A binder for this site has to solve a mixed chemical problem. The target, a peptidase inhibitor family I36 protein from Actinomadura, presents strands and loops in which nonpolar side chains lie among backbone polar groups and charged residues. Covering the former is generally favorable, but any polar group that loses its water in the process needs a new partner.

Target sequence: MASTGATAAHAAAFAEGSDHRAIAGTGACTTGRFCLWGDRNYDPPLVARIPPVPGGQYVVLEYAAFSGYNATNQGQYVYEAYDANDCAGARAYIPPYTHFRDITTSGLDRISCVTHS

Starting minibinder, 67 residues: MEENIPKEVLEFAKKMFPDIVKIEKASGRLILKDGRVEEDPLKKTKKGKPIYRVTLKDGKIFYILIR

Predicted starting complex, target first:
Amino acid sequence: MASTGATAAHAAAFAEGSDHRAIAGTGACTTGRFCLWGDRNYDPPLVARIPPVPGGQYVVLEYAAFSGYNATNQGQYVYEAYDANDCAGARAYIPPYTHFRDITTSGLDRISCVTHS
Amino acid sequence: MEENIPKEVLEFAKKMFPDIVKIEKASGRLILKDGRVEEDPLKKTKKGKPIYRVTLKDGKIFYILIR
Repeated sequence: MASTGATAAHAAAFAEGSDHRAIAGTGACTTGRFCLWGDRNYDPPLVARIPPVPGGQYVVLEYAAFSGYNATNQGQYVYEAYDANDCAGARAYIPPYTHFRDITTSGLDRISCVTHS
Repeated sequence: MEENIPKEVLEFAKKMFPDIVKIEKASGRLILKDGRVEEDPLKKTKKGKPIYRVTLKDGKIFYILIR
């Protein structure tokens, strides 16, 4: 019986990070905005820098996104696709003040639709 | 010209994007990292709901929809 050595050291992006506000590569994202980039690791282009999207309302991107920073106090969901009523397909929840370098590690092929706080 | 834009759509767009130059009913599309374009999935049904293309002053485009 081998023990699992994996640690959950980054279970929450800002649990550790009182000083992580200045995240390398995310400087284009101003406070109060939800920001998405068209490549991993916050690499250009900046696809979106928008206020948090309210529930029942949906923003669909022109360019696929892969990394992001939620510099708002409201959680947001990012989705792989959309249909006639809603964002659709695989999704990931992005908590307030949380960054992610590669949405594909959360099971999405890309981000195309954003909703909810 | 903003013909046939529902009031609730216009209100949502203005709340999200302060520098709008045009809102129009349109088919969406998604440009992938490799340059391929995926067409609006709603175009594949006979009864797809409209989405609205919002064009900003700097040329950026977003699409919006309300359930």

Every structure and outcome here is computed; nothing comes from a measurement.

In the starting model, the binder's fifth strand pairs with a target strand, with backbone hydrogen bonds from Y63 to target V60 and from L65 to target Y58. Binder F62, along with F12 and M16 of the helix, covers a largely nonpolar patch around target I50, V53 and V59. The second strand lies against the target loop from E62 to A64. Each design below is made from, and compared with, the best one so far, called the working design. Residues belong to the binder unless marked as the target's.

The first design carries the loop replacement I51V and is predicted to bind far worse. I51 only grazes target Y82, yet with valine, shorter by one carbon, the binder cannot be placed reliably. So faint a contact does not explain so large a loss.

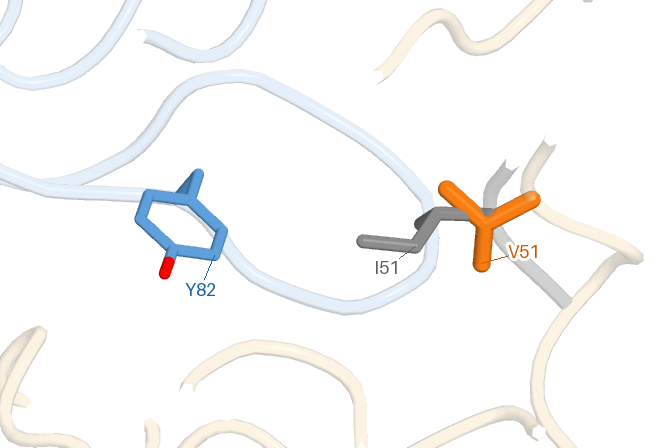
I51V beside target Y82, with the old side chain in gray, the new one in orange and the target in blue. These views use one predicted model apiece and draw its polar contacts as dashes; the text goes by what most predictions agree on, which may be fewer bonds.

Making L30G and L32V together in the second strand is predicted to weaken binding severely. L30 rests against target Y63, A64, R110 and S112, while L32 just brushes target A64 and R110; the variant has no dependable bound structure. Glycine removes a side chain and makes a strand more flexible, which is a plausible cause, though the replacements cannot be judged separately.

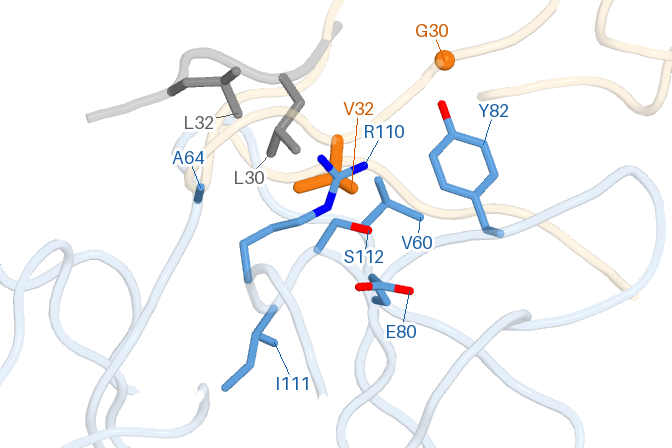
L30G and L32V laid onto the earlier design's pose, near target A64, Y82, R110 and S112.

With V37I in the third strand and L65A in the fifth, the design is a better predicted binder. V37 has no lasting target contact, whereas I37 lies against target V60 and E62 and forms a backbone hydrogen bond with the latter. A65 keeps both the backbone pairing and the packing that leucine has with target Y58. The binder also shifts: F12 reaches target P54, and L30 trades target Y63, A64 and R110 for target V60 and Y82. A smaller residue at 65 may let the sheet settle differently, but either replacement could be responsible. Both enter the working design.

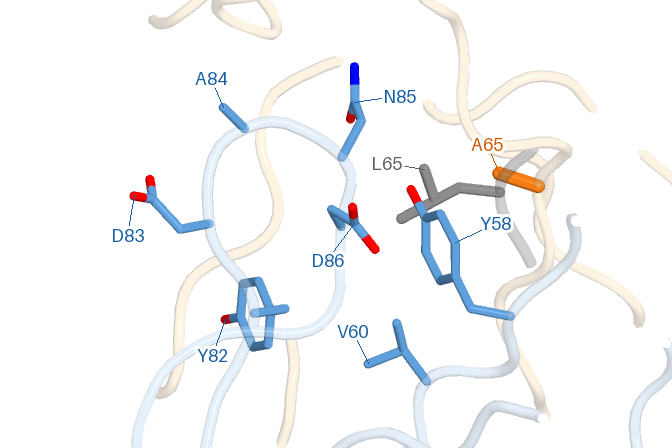
L65A among target Y58, V60, Y82 and the residues from D83 to D86.

The loop replacements P50L and R67Q are predicted to be highly damaging as a pair. P50 makes no persistent contact, but the terminal R67 pairs its backbone with target G56, lies along target Q57 and Y58, hydrogen-bonds to target T115 and S117, and forms a salt bridge with target D86. No convincing complex emerges for the variant. Glutamine lacks the charge for that bridge, and losing proline may also loosen the loop at 50.

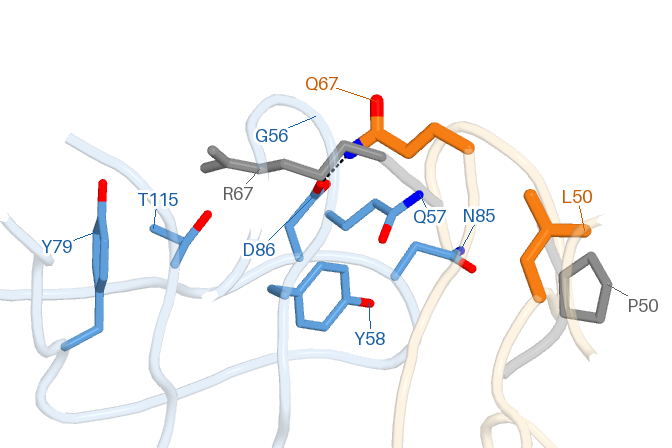
R67Q and P50L, shown with target G56, Q57, Y58, D86 and T115.

K47L, also in a loop, gives a poorer predicted binder. Leucine settles against target N85, which lysine hardly reaches, but elsewhere L32 leaves target R110 and R36 loses its packing and salt bridge with target E62. A hydrocarbon against a polar amide is probably thin compensation.

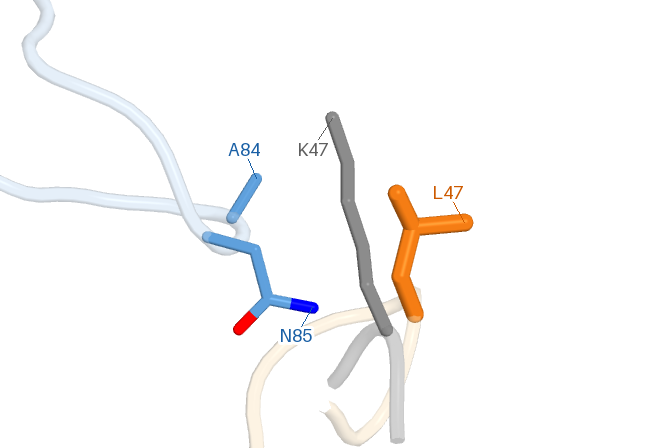
K47L next to target A84 and N85.

A design combining R36K in the third strand with A65I is predicted to bind worse. K36 preserves arginine's contacts with target E62 and Y63, salt bridge included. I65 keeps its hold on target Y58 and adds target Y82, and R29 gains a salt bridge to target D83. However, F62 comes away from target I50 and R67 loses its bridge to target D86. Extra bulk at 65 may disturb both ends of the strand, although a cost from R36K cannot be excluded.

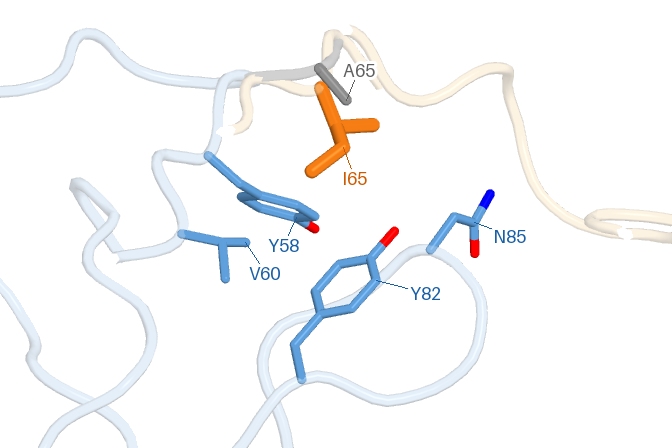
A65I with target Y58, V60, Y82 and N85.

The single replacement Y63W, in the fifth strand, is predicted to strengthen binding. Tryptophan retains tyrosine's backbone hydrogen bonding and packing with target V60 and extends to target E62. Its broader ring probably covers more surface without upsetting the strand pairing; even a glutamate offers methylene groups for a ring to rest on. W63 joins the working design.

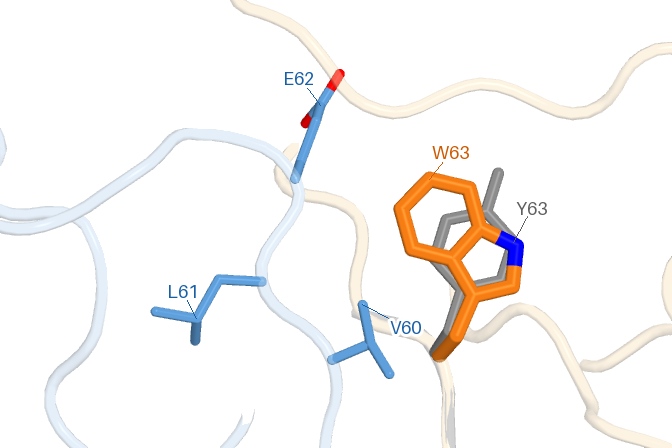
Y63W against target V60, L61 and E62.

Next come F17H, in the loop after the helix, and A65T, which together are predicted to weaken binding greatly. In the working design F17 touches target I50 and A65 pairs with target Y58, while the variant's position on the target is uncertain. Histidine brings polarity to a nonpolar contact and threonine adds a branched, polar side chain at the strand junction, so either could be costly.

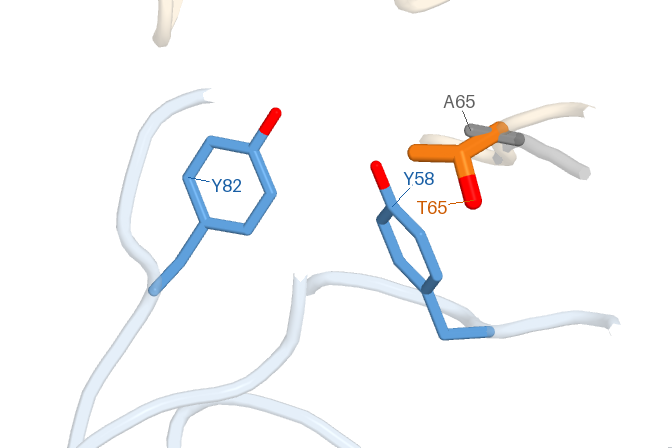
A65T laid onto the earlier design's pose, beside target Y58 and Y82.

L30R with R36K makes a much poorer predicted binder. Where L30 lies on target V60 and Y82, R30 sits by target D83 and A84. K36 holds none of arginine's contacts with target E62 and Y63. Although I31 and K33 find new partners, backbone hydrogen bonds from I37 to target E62 and from K49 to target N85 disappear. Since K36 keeps its contacts when paired with A65I, the charge at 30 is a reasonable suspect, but it is not tested alone.

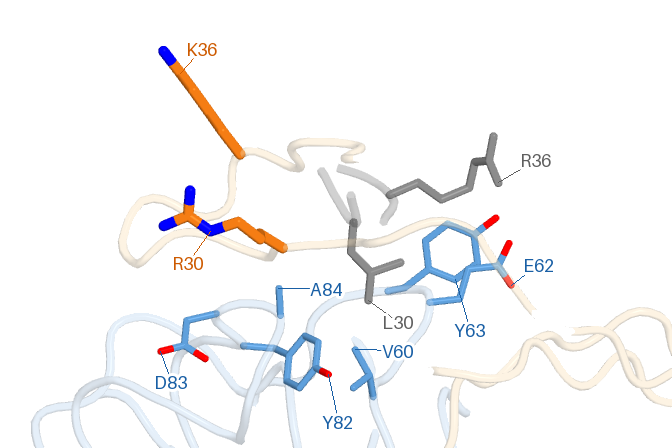
L30R and R36K with target V60, E62, Y63, Y82, D83 and A84.

Changing the fifth strand by F62L and A65I is predicted to be very damaging. The F62 ring normally spans target A48, I50, V59 and L61, and A65 sits against target Y58; the variant yields no trustworthy binding geometry. Leucine may fill the nonpolar patch less well, but A65I has already appeared in a poorer design and may share the blame.

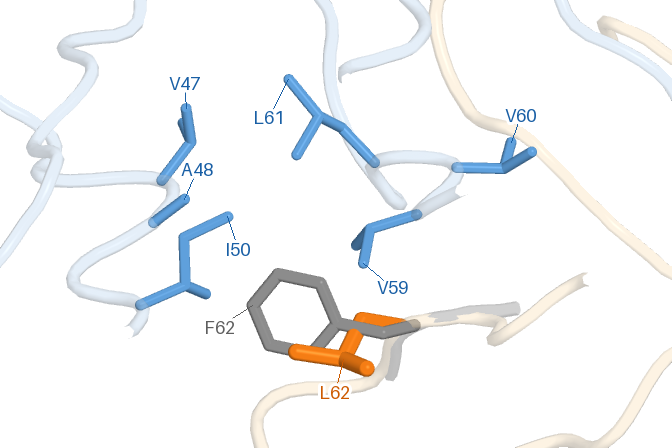
F62L at the patch that includes target A48, I50, V59 and L61.

With M16Y in the helix, the design is predicted to bind far worse. Methionine fits among target I50, P51 and V53, and with tyrosine the model no longer finds a well-defined complex. A rigid ring tipped with a hydroxyl probably cannot adapt to this surface as a flexible nonpolar chain does.

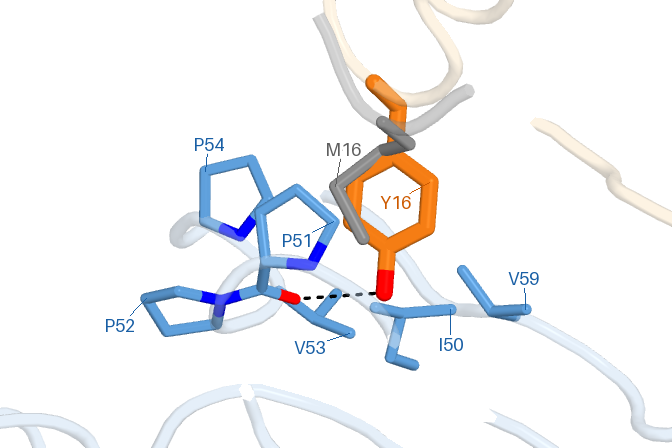
M16Y near target V59 and the target stretch from I50 to P54.

The aromatic replacements L30Y and I51W together are predicted to weaken binding. Y30 gives up leucine's contact with target V60 and lies along target Y82, D83 and A84, adding hydrogen bonds. I51 touches only target Y82, whereas W51 spreads across target Y58, V60, Y82 and A84 to D86 and hydrogen-bonds to the nearby target backbone. Meanwhile F12 loses target P54, R36 loses target Y63, and I37 loses its backbone pairing with target E62. The large rings seem to gain local contact at the expense of the overall fit.

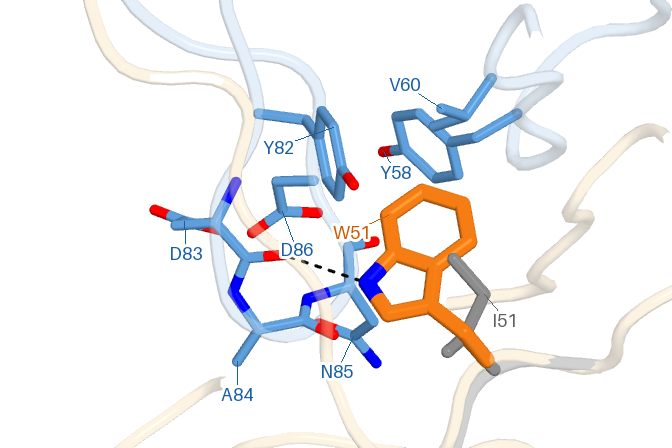
I51W with target Y58, V60 and the residues from Y82 to D86.

W63M is predicted to be strongly damaging. Tryptophan pairs with target V60 and covers target V60 and E62, but with methionine the binder has no reliable placement. Methionine offers the same backbone groups, so the flat aromatic face shared by tyrosine and tryptophan is probably what is missing.

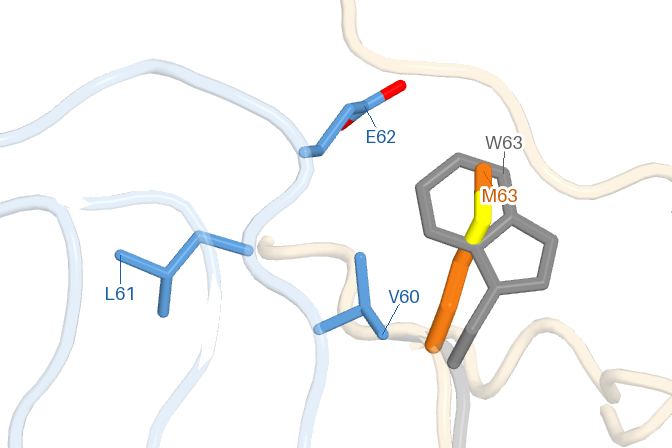
W63M alongside target V60, L61 and E62.

K15Y in the helix, together with R67K, is predicted to be advantageous. K15 only skims target P51 and P54; Y15 packs against both and hydrogen-bonds to the backbone of target P52. Aromatic rings generally make good partners for prolines. K67 keeps arginine's backbone pairing with target G56 and salt bridge with target D86, adds contact with target Q57, and hydrogen-bonds to target T115 instead of S117. The tyrosine offers an appealing explanation, but the gain belongs to the pair, and both pass into the working design.

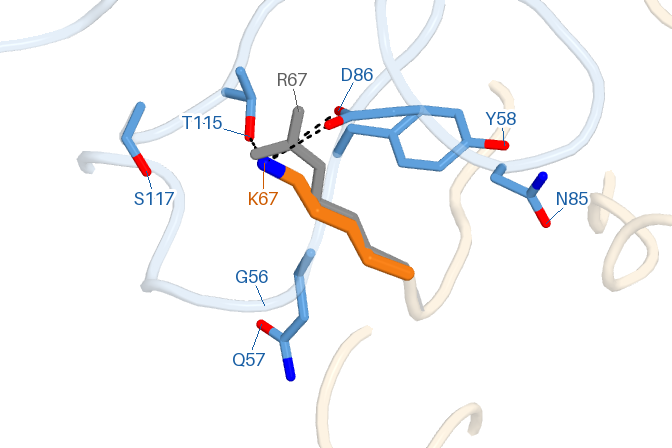
R67K among target G56, Q57, Y58, D86, T115 and S117.

A design with the loop replacement T45F and with W63R is a far poorer predicted binder. F45 reaches target D83, where threonine has no stable contact. R63 keeps the pairing and packing with target V60, but exchanges tryptophan's packing against target L61 and E62 for a hydrogen bond to the target L61 backbone. No salt bridge to target E62 appears. This fits a preference for an aromatic ring at 63, though T45F may contribute.

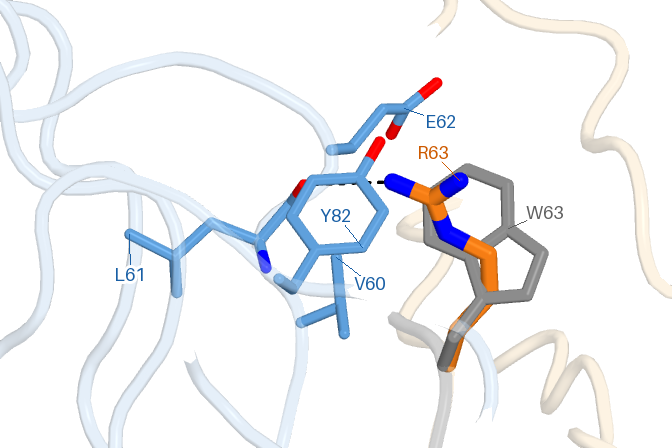
W63R with target V60, L61, E62 and Y82.

Reversing a charge in the third strand with E38R is predicted to weaken binding sharply. E38 forms a salt bridge with target R110. R38 instead lies against target E62 without forming one, and I51 loses touch with target Y82. The likely cause is the loss of a complementary charge, perhaps compounded by repulsion from target R110.

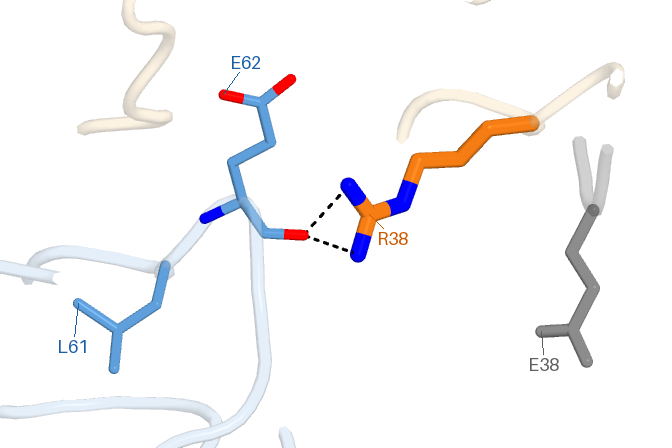
E38R near target L61 and E62, with the old binder laid onto the new pose.

M16I combined with F62Y is predicted to be tolerated, leaving binding about unchanged. I16 keeps methionine's contacts with target I50, V53 and V59 but not P51. Y62 stays on target V59 and L61, leaves target A48 and I50, and hydrogen-bonds to the backbone of target V47. Elsewhere R29 gains a salt bridge to target D83 and L30 engages target N85, while I51 and K67 lose some packing. Gains and losses appear to cancel, and the working design stays as it is.

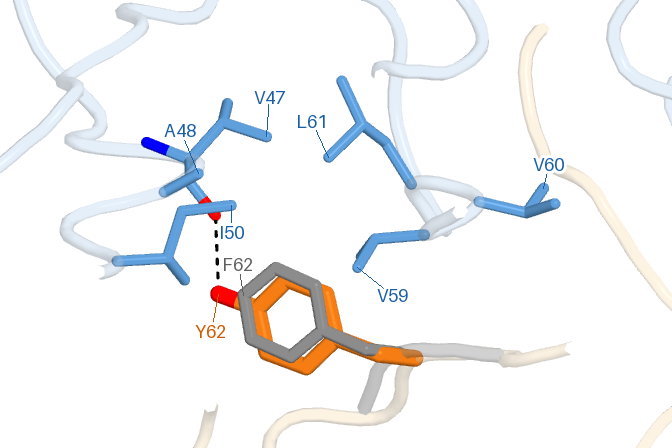
F62Y beside target V47, A48, I50, V59 and L61.

The best design overall carries K15Y, V37I, Y63W, L65A and R67K, and is predicted to bind far better than the starting one. In its model, L30 is back against target Y63, A64, R110 and S112, and I37 no longer makes a steady contact, so explanations based on that side of the interface deserve caution.

Final sequence: MEENIPKEVLEFAKYMFPDIVKIEKASGRLILKDGRIEEDPLKKTKKGKPIYRVTLKDGKIFWIAIK

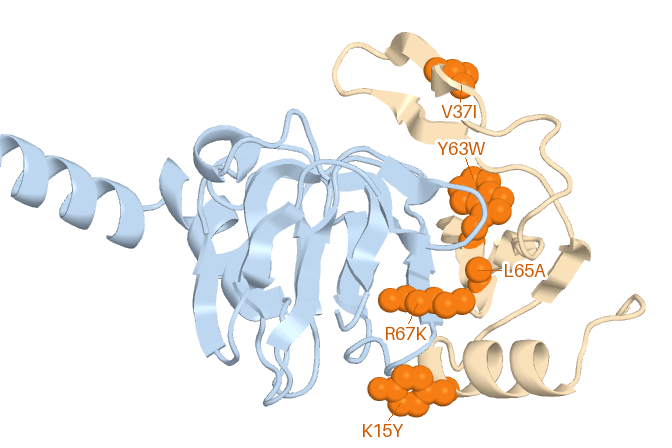
The whole final complex, with the target in pale blue, the binder in pale orange and the side chains that differ from the start as orange spheres.

The predictions favor a binder whose backbone pairs with target V60, Y58 and G56 through positions 63, 65 and 67. Position 63 calls for an aromatic ring, with tryptophan the best of those tried. Paired replacements suggest a small residue at 65, a positive charge at 67 for target D86, and an aromatic residue at 62. Over the target patch from I50 to P54, the favored set is phenylalanine at 12 and 17, tyrosine at 15 against the prolines, and a nonpolar, nonaromatic chain at 16. Leucine at 30, isoleucine at 51 and an acid at 38 facing target R110 are worth keeping.

The same predictions argue against tyrosine at 16, arginine at 38, leucine at 47, valine at 51 and loss of the ring at 63. Less directly, they disfavor glycine or arginine at 30, and large rings at 30 and 51 together, whose added contacts come with losses elsewhere in the interface.